Interface substitutions in a nanobody designed against bacterial 8-oxo-dGTP diphosphatase

The starting design was a nanobody (VHH) that sat against bacterial 8-oxo-dGTP diphosphatase mainly through its CDR2 and CDR3 loops. All structures were modelled, and all binding outcomes were predicted from them rather than measured.

Target sequence: MEPIKVTAAIIIKNGKVFIAQRSKDDELSGKWEFPGGKIESGETPQQCLKRELFEEFGIETKILDYFGESIFDYGNKPIHLLSYFAEHLSGELILQVHQNYKWIESGELDKIDWAAADIELAEQLKQRLTK

Starting design: EVQLLESGGGEVQPGGSLRLSCAASGFTISSAIMSWYRQAPGKQREWVSEINIFGRTNYAESVKGRFTISRDNAKNTLYLQMSSLRAEDTAVYYCAKVVKLSRDNDRYHWGQGTLVTVKP

Here is the predicted structure of the unmutated complex.
Amino acid sequence: MEPIKVTAAIIIKNGKVFIAQRSKDDELSGKWEFPGGKIESGETPQQCLKRELFEEFGIETKILDYFGESIFDYGNKPIHLLSYFAEHLSGELILQVHQNYKWIESGELDKIDWAAADIELAEQLKQRLTK
Amino acid sequence: EVQLLESGGGEVQPGGSLRLSCAASGFTISSAIMSWYRQAPGKQREWVSEINIFGRTNYAESVKGRFTISRDNAKNTLYLQMSSLRAEDTAVYYCAKVVKLSRDNDRYHWGQGTLVTVKP
């Protein structure tokens, strides 16, 4: 089965990292993730991520450099997670999908109850941001 | 019960235009993400366009500038205005209601499809 290609945004503002808590209607309710969405056929990852962030949070963003990837299988649901840095340009955050959000310090990245697909990216990001 | 009924497909010459309609029932289309997908013979279904609850529209690169998605909230109907049609636009076109649950989990409600044929 081909992995589902999914984008994830790493948004950093005032030295803090944006994370969002999966919907209460989701099988992984309460777990945290880097927000994003499924890449549609005919869409670039960057177009997808910009579209998904507006749909999920009502925010305009500028998609920056590719950060990294993770492949994880939730049991017959293999996920290929593609992450990019993104900049919050405008818009007040509105939760349309997620049940909560946080801005966390880089030192807290290993203390979050991540969705399994996000664990590797969170570890990579902490290493990248910690000095 | 969510129901979506597409219409407006047919045969057209290259460069021609068609307007597809999708009549929705069982929900208010302005409260949902609504999309058009298409499937050519022997190919995977592909995304064409969407309109979100804020009224923002998005398009696949292959149709940008030629297709326009819109909705009429009073009629609870989604539209796809297609112009400058090409042979590669030949496909069955599907209306979809998209319910997002997470970054990697979406639920779809599909219509039955309407055939668009662009003659060679």
């Amino acid at each position: 089965m081909e992995p589902i290609k999914v984008t994830a945004a790493i948004i950093i503002k005032n030295g803090k990292v944006f994370i969002a808590q999966r919907s209460k209607d989701d099988e992984l309710s309460g777990k945290w993730e880097f927000p994003g969405g499924k890449i549609e056929s005919g869409e670039t990852p960057q177009q997808c991520l910009k579209r998904e962030l507006f749909e999920e949070f009502g925010i305009e963003t500028k998609i920056l450099d590719y950060f990294g990837e993770s492949i994880f299988d939730y049991g017959n649901k293999p996920i290929h997670l593609l992450s990019y840095f993104a900049e919050h340009l405008s818009g007040e955050l509105i939760l349309q999908v997620h049940q909560n959000y946080k801005w966390i310090e880089s030192g807290e990245l290993d203390k979050i109850d991540w969705a399994a697909a996000d664990i590797e990216l969170a570890e990579q990001l902490k290493q990248r941001l910690t000095k | 019960e969510v129901q979506l009924l597409e219409s407006g497909g047919g045969e057209v010459q290259p460069g021609g235009s068609l307007r597809l309609s999708c009549a929705a029932s069982g929900f208010t289309i302005s409260s949902a993400i609504m999309s058009w997908y298409r499937q050519a013979p022997g190919k995977q279904r592909e995304w064409v366009s969407e309109i979100n609850i804020f009224g923002r529209t998005n398009y696949a690169e292959s149709v940008k500038g030629r297709f326009t998605i819109s909705r009429d909230n009073a009629k609870n109907t989604l539209y796809l205005q297609m112009s400058s049609l090409r042979a590669e636009d030949t496909a069955v076109y599907y209306c979809a209601k998209v319910v997002k649950l997470s970054r990697d989990n979406d639920r779809y409600h599909w219509g039955q499809g309407t055939l668009v044929t662009v003659k060679p």

Residues are numbered sequentially along each chain, not by an antibody scheme. In the binder's CDR3, Arg103 lay against target Val6, Gly36 and Leu81 and formed salt bridges with Glu33 and Asp118, while binder Lys100 paired with the target's helical Glu52 and Glu55. In CDR2, Glu50 and Arg56 paired with target Arg51 and Glu60, respectively, and Ile53 and Phe54 rested on target Gln96. The binder's framework residues Tyr37 and Trp47 met target Glu40. Each trial modified the parent sequence, meaning the best design up to that point.

1. Computationally, the binder carrying Asn105Leu/Tyr108Leu bound unfavorably compared with the parent sequence, which was retained. Binder Asn105 had hydrogen-bonded to target Asp26, whereas Tyr108 only grazed target Lys38 and Glu40. A leucine side chain cannot supply that hydrogen bond, a plausible cost, although the variant could not be placed reliably on the target.

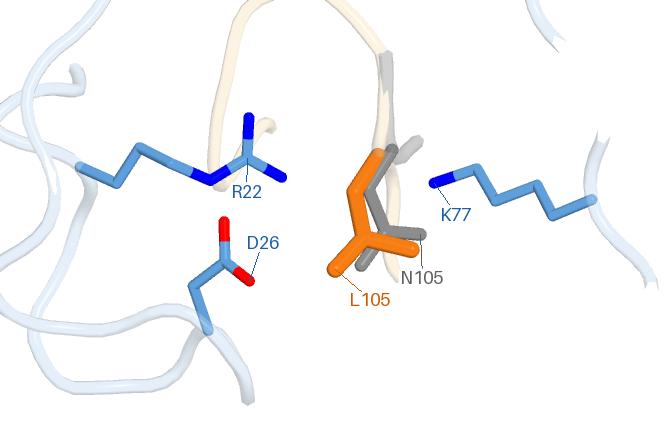
Asn105Leu near target Arg22, Asp26 and Lys77, with the old side chain in gray, the new one in orange and target residues in blue. In every panel, a dashed line is a polar contact in that particular model; the description keeps to bonds found in a majority of the models.

2. The predicted effect of Glu50His/Arg56Asn/Arg103Tyr was to reduce binding greatly, and the set was discarded. It removed the charged partners of target Arg51, Glu60, Glu33 and Asp118, and no dependable complex emerged. Losing salt bridges from both loops probably mattered, but the share of each substitution was unresolved.

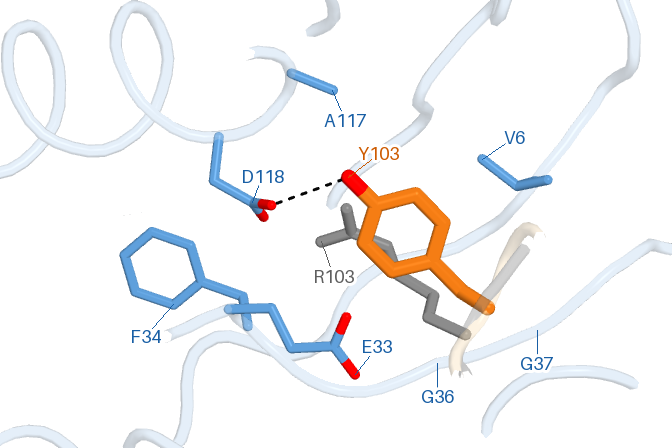
Arg103Tyr among target Val6, Glu33, Phe34 and Asp118.

3. With Ile33Arg/Arg103Gly, the predicted affinity fell far below that of the parent sequence, which was kept. Binder Ile33 had scarcely reached target Glu55, whereas Arg103 had been extensively engaged. Glycine would leave the site by target Val6, Glu33 and Asp118 empty, which seemed the likelier cause, although the variant's position was too uncertain to confirm it.

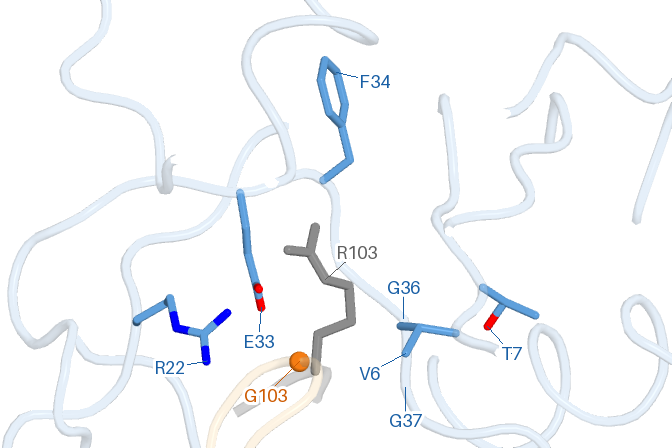
Arg103Gly beside target Val6, Arg22, Glu33 and Gly36.

4. The Ile33Leu/Asn58Ser/Asp106Arg change helped predicted binding and gave the new parent sequence. Binder Asp106 had only brushed target Lys38; arginine formed salt bridges with target Glu40 and Glu52, despite lying near the positive Arg51. Binder Leu33 now packed against target Glu55, and Ser58 preserved the contact with target Arg51. Elsewhere, binder Lys100 gained a salt bridge to target Glu56. Both charge pairing and closer packing may have contributed.

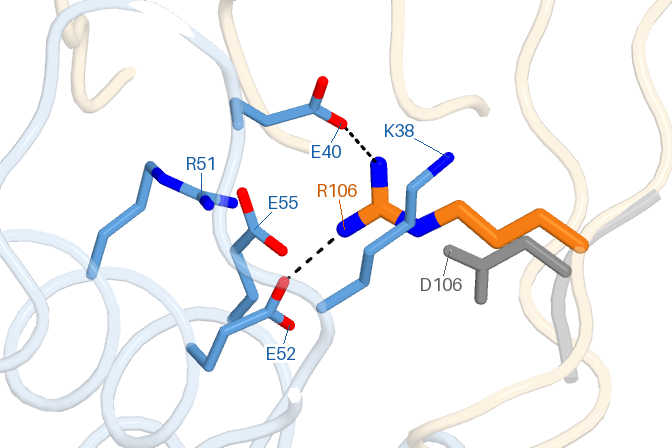
Asp106Arg with target Lys38, Glu40, Arg51 and Glu52.

5. For Leu101His/Arg103Tyr, the computed consequence for complex formation was a large loss, and neither substitution was kept. Binder Leu101 had made only marginal contact with target Ser23, Asp26 and Val97. The model gave no reliable placement, as in the earlier trial containing Tyr103, suggesting that a bulky, neutral phenol fitted poorly where arginine had paired with target Glu33 and Asp118.

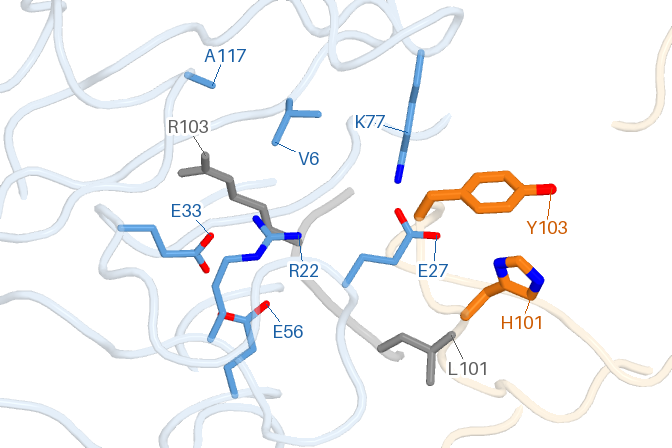
Leu101His/Arg103Tyr laid onto the earlier design's pose, near target Val6, Arg22, Glu27 and Glu33.

6. Arg103His/Arg106Glu was evaluated as a predicted gain and was carried forward. Binder His103 gave up arginine's salt bridges but still packed against target Val6, Glu33, Gly36 and Leu81, and it hydrogen-bonded to Asp118. Being largely neutral, it may also have eased repulsion from target Arg22. Binder Glu106 exchanged the bridges to target Glu40 and Glu52 for one to Lys38, and binder Leu101 gained a backbone hydrogen bond with target Ser23. Neither substitution could be credited alone.

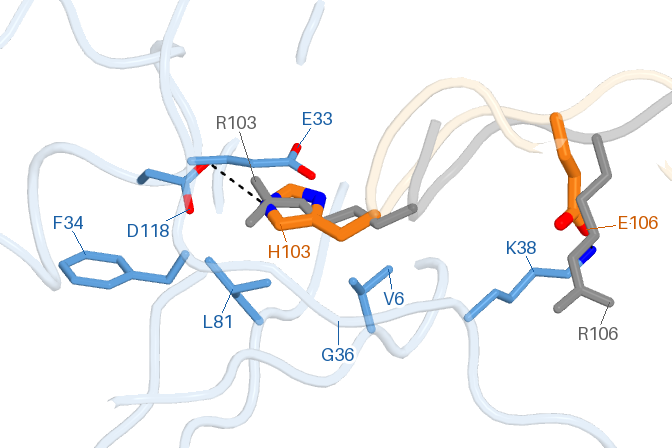
Arg103His/Arg106Glu with target Val6, Glu33, Lys38, Leu81 and Asp118.

7. In the computation, the binder carrying Glu50Asn/Arg107Glu bound much less favorably than the parent sequence and was set aside. Binder Glu50 had paired with target Arg51, and Arg107 had hydrogen-bonded to the backbone of target Asp25. No trustworthy arrangement was found, but asparagine lacks the charge for the former contact, and glutamate might be repelled by the target's acidic Asp25 to Glu27 stretch.

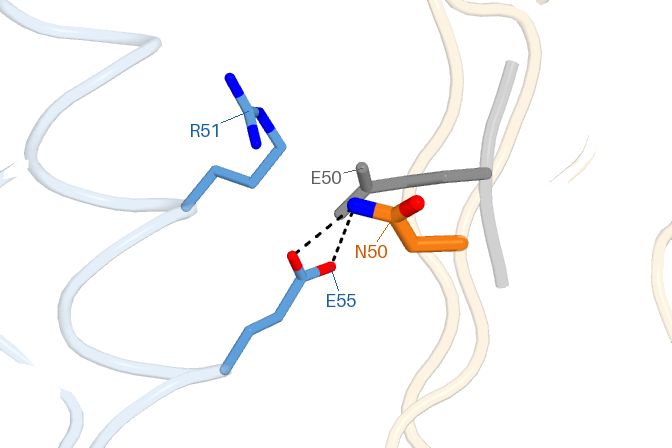
Glu50Asn beside target Arg51 and Glu55.

8. What Arg56Phe/Lys100Ser did was reduce predicted binding sharply, so the parent sequence stood. Binder Arg56 had formed a salt bridge with target Glu60, as had Lys100 with target Glu52 and Glu55. Withdrawing positive charge from this acidic surface was a likely cause, although the variant's own contacts could not be established.

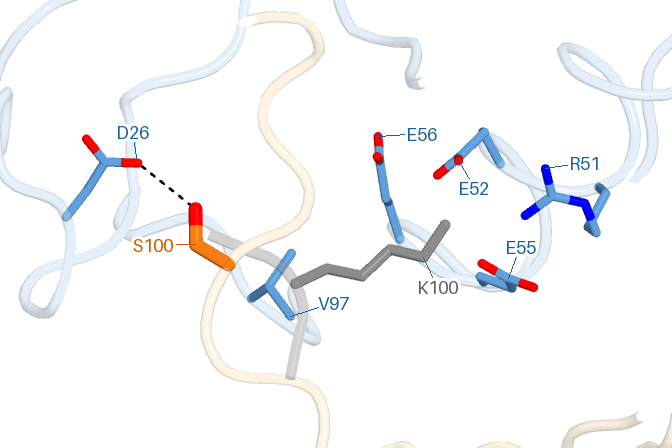
Lys100Ser among target Arg51, Glu52, Glu55, Glu56 and Val97.

9. With Leu33Asn/Lys100Arg, the modelled affinity was lowered relative to the parent sequence, and the pair was dropped. Binder Arg100 kept lysine's salt bridges to target Glu52 and Glu55 and added Glu40, but binder Asn33 lost leucine's packing against target Glu55. Either that packing outweighed the added bridge, or arginine fitted less well than its contacts implied.

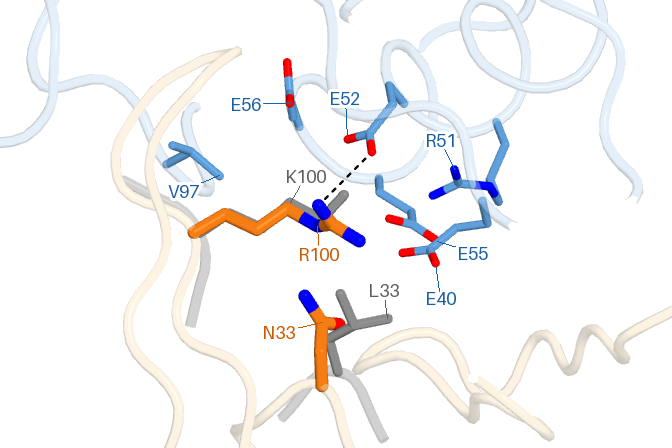
Leu33Asn/Lys100Arg near target Glu40, Glu52 and Glu55.

10. The Glu106Arg/Tyr108Ile change helped computed binding and entered the parent sequence. Binder Arg106 paired with target Glu40 and lay near the like charge of Lys38, the reverse of glutamate's situation. Binder Ile108 made no persistent contact where tyrosine had made little, and Trp47 gained packing against target Glu43. The contacts did not clearly explain the gain, since either charge at binder position 106 met both a partner and a like charge.

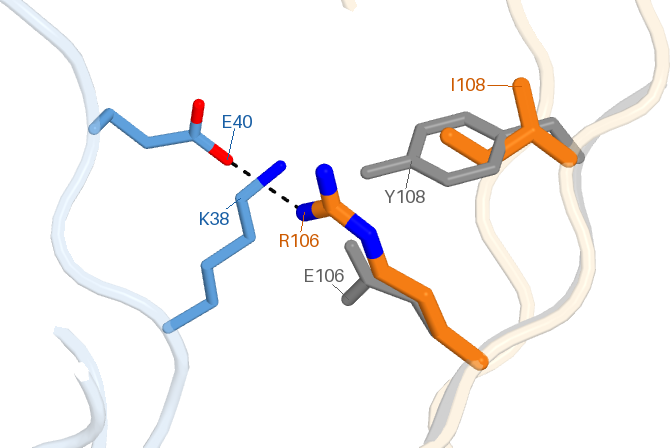
Glu106Arg/Tyr108Ile with target Lys38 and Glu40.

11. For Asn52Asp/Ile53Val/Asn105Glu, the predicted consequence was a large loss of binding, and the set was rejected. Binder residue 52 moved from target Glu55 to Phe54, the shorter Val53 lost target Gln96, and Glu105 lost asparagine's hydrogen bonds to target Asp26 and Glu27. The binder shifted, separating its Glu50 from the salt bridge with target Arg51. New carboxylates beside acidic target residues may have driven the movement.

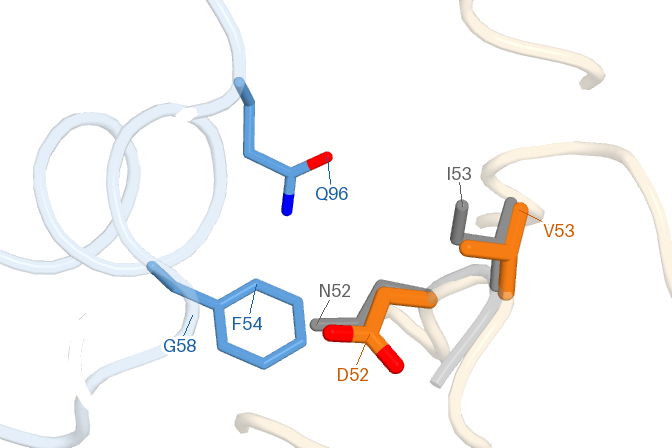
Asn52Asp/Ile53Val near target Phe54, Gly58 and Gln96, with the old binder laid onto the new pose.

12. The computed verdict on Glu50Ala/Arg56Thr/Ser102Phe was a large loss, leaving the parent sequence unchanged. The binder sat differently, with Ala50 and Thr56 against target Phe54 in place of the salt bridges to Arg51 and Glu60. Binder Phe102 lay on target Asp25, whereas serine had hydrogen-bonded to target Arg22. Packing apparently did not replace the polar contacts that had oriented the loops.

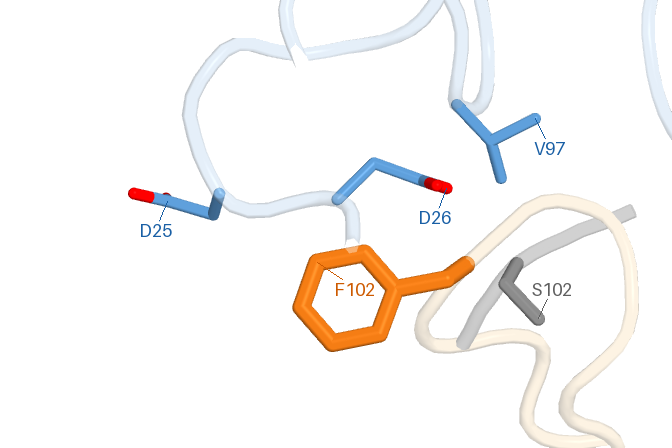
Ser102Phe near target Asp25, Asp26 and Val97, with the old binder laid onto the new pose.

13. Computationally, the binder carrying Leu33Ile/His103Arg bound far less favorably than the parent sequence, so these reversions were not adopted. Binder Ile33 still touched target Glu55, and Arg103 recovered its salt bridges to target Glu33 and Asp118, along with its proximity to Arg22. Binder Leu101, however, lost its backbone hydrogen bond to target Ser23 and its packing against Ser23 and Asp25. Leu33 and His103 together may have let the binder's CDR3 settle better against that target loop.

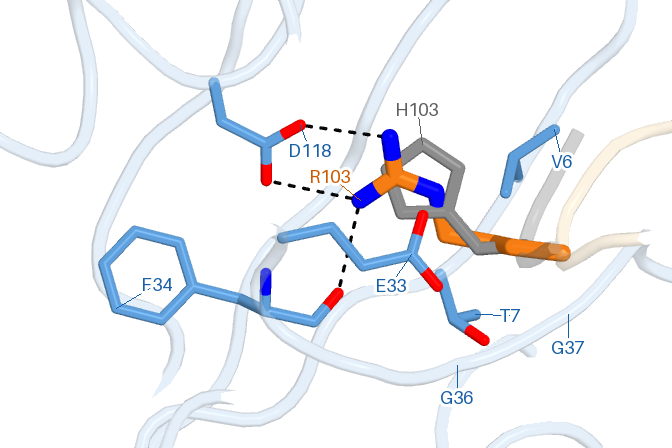
His103Arg among target Val6, Glu33, Phe34 and Asp118.

14. The effect of Ile53Tyr was to boost predicted binding, and it joined the parent sequence. Like isoleucine, the tyrosine packed against target Gln96, and its flat ring may have offered the glutamine a broader surface. Elsewhere, binder Lys100 regained its bridge to target Glu56, binder Glu50 packed against target Arg51, and binder Glu61 formed a backbone hydrogen bond with target Gly42, although binder Trp47 left target Glu43. Here the gain belonged to a single substitution.

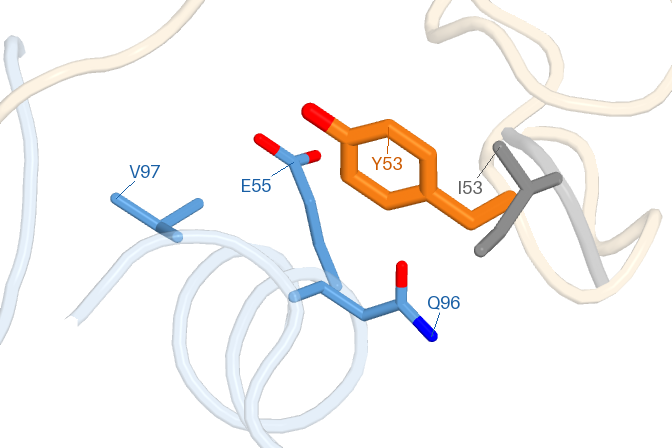
Ile53Tyr beside target Glu55, Gln96 and Val97.

15. With Asn52Ile, the expected affinity was greatly lowered, and the parent sequence was retained. The isoleucine kept the contact with target Glu55 and added target Phe54, but binder Lys100 lost its bridge to target Glu56. These modest changes did not fully explain so large a loss; a branched, nonpolar side chain may have been poorly suited to the neighboring carboxylate.

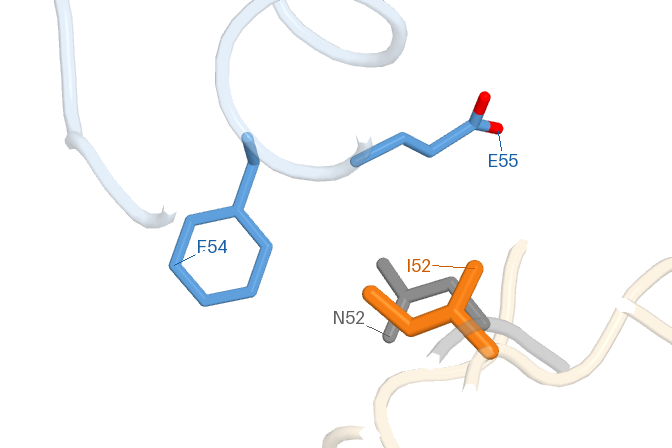
Asn52Ile beside target Phe54 and Glu55.

16. The Phe54Met/Leu101Lys/Asp104Ala change hurt predicted binding severely and was not kept. Binder Phe54 had spanned target Phe54, Glu55, Gly58, Ile94 and Gln96, whereas methionine retained only Ile94. Binder Lys101 lost the backbone hydrogen bond to target Ser23, and Ala104 lost the salt bridges to target Arg22 and Lys77. The binder also shifted, breaking its pairing with target Arg51. Any of these losses could have contributed.

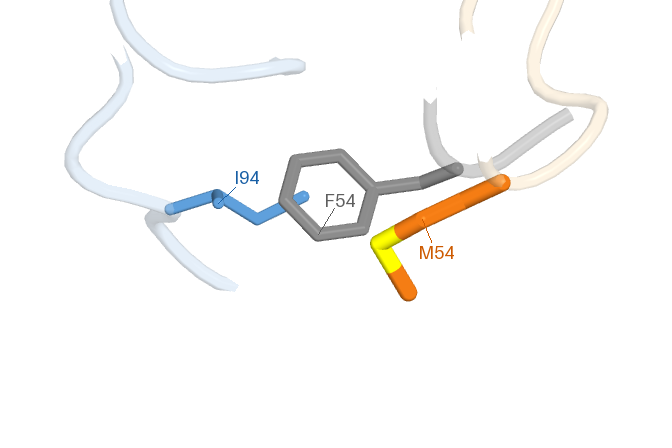
Phe54Met beside target Ile94, with the old binder laid onto the new pose.

The best design overall came from trial 14 and carried Ile33Leu/Ile53Tyr/Asn58Ser/Arg103His/Asp106Arg/Tyr108Ile. It was predicted to bind far better than the starting design, and its interface was modelled with confidence.

Final design: EVQLLESGGGEVQPGGSLRLSCAASGFTISSALMSWYRQAPGKQREWVSEINYFGRTSYAESVKGRFTISRDNAKNTLYLQMSSLRAEDTAVYYCAKVVKLSHDNRRIHWGQGTLVTVKP

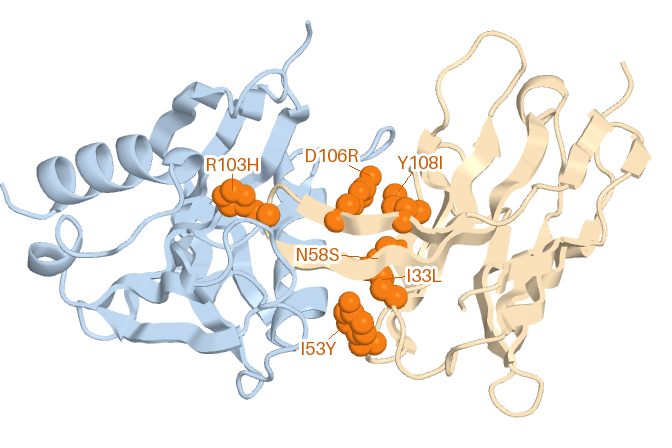
The whole final complex, with the target in pale blue, the binder in pale orange and the side chains that differ from the start as orange spheres.

Taken together, the predictions favored a binder that matched the target's local charges while preserving close loop packing. In CDR3, this meant a positive Lys100 against target Glu52, Glu55 and Glu56, Leu101 along the target's Ser23 loop, and a compact, hydrogen-bonding His103 by target Val6, Glu33 and Asp118. A small polar Ser102 and an acidic Asp104 suited the target's basic Arg22 and Lys77 region, while the hydrogen-bond donors Asn105 and Arg107 suited its acidic loop. Binder position 106 accepted either charge, with arginine preferred when accompanied by Ile108.

In CDR2, the predictions favored an acidic Glu50 opposite target Arg51, a basic Arg56 opposite target Glu60, and aromatic residues at positions 53 and 54 over target Gln96. Beside target Glu55, they favored the binder's neutral, polar Asn52, with packing from Leu33 of CDR1. Only the preferences for Tyr53 and Asn52 over isoleucine were isolated; the rest were inferred from combined substitutions. The predictions argued against removing the charges at binder positions 50, 56, 100 and 104, placing tyrosine or glycine at 103, or adding acids at 52, 105 and 107. Additional salt bridges did not ensure better predicted binding when packing was lost elsewhere.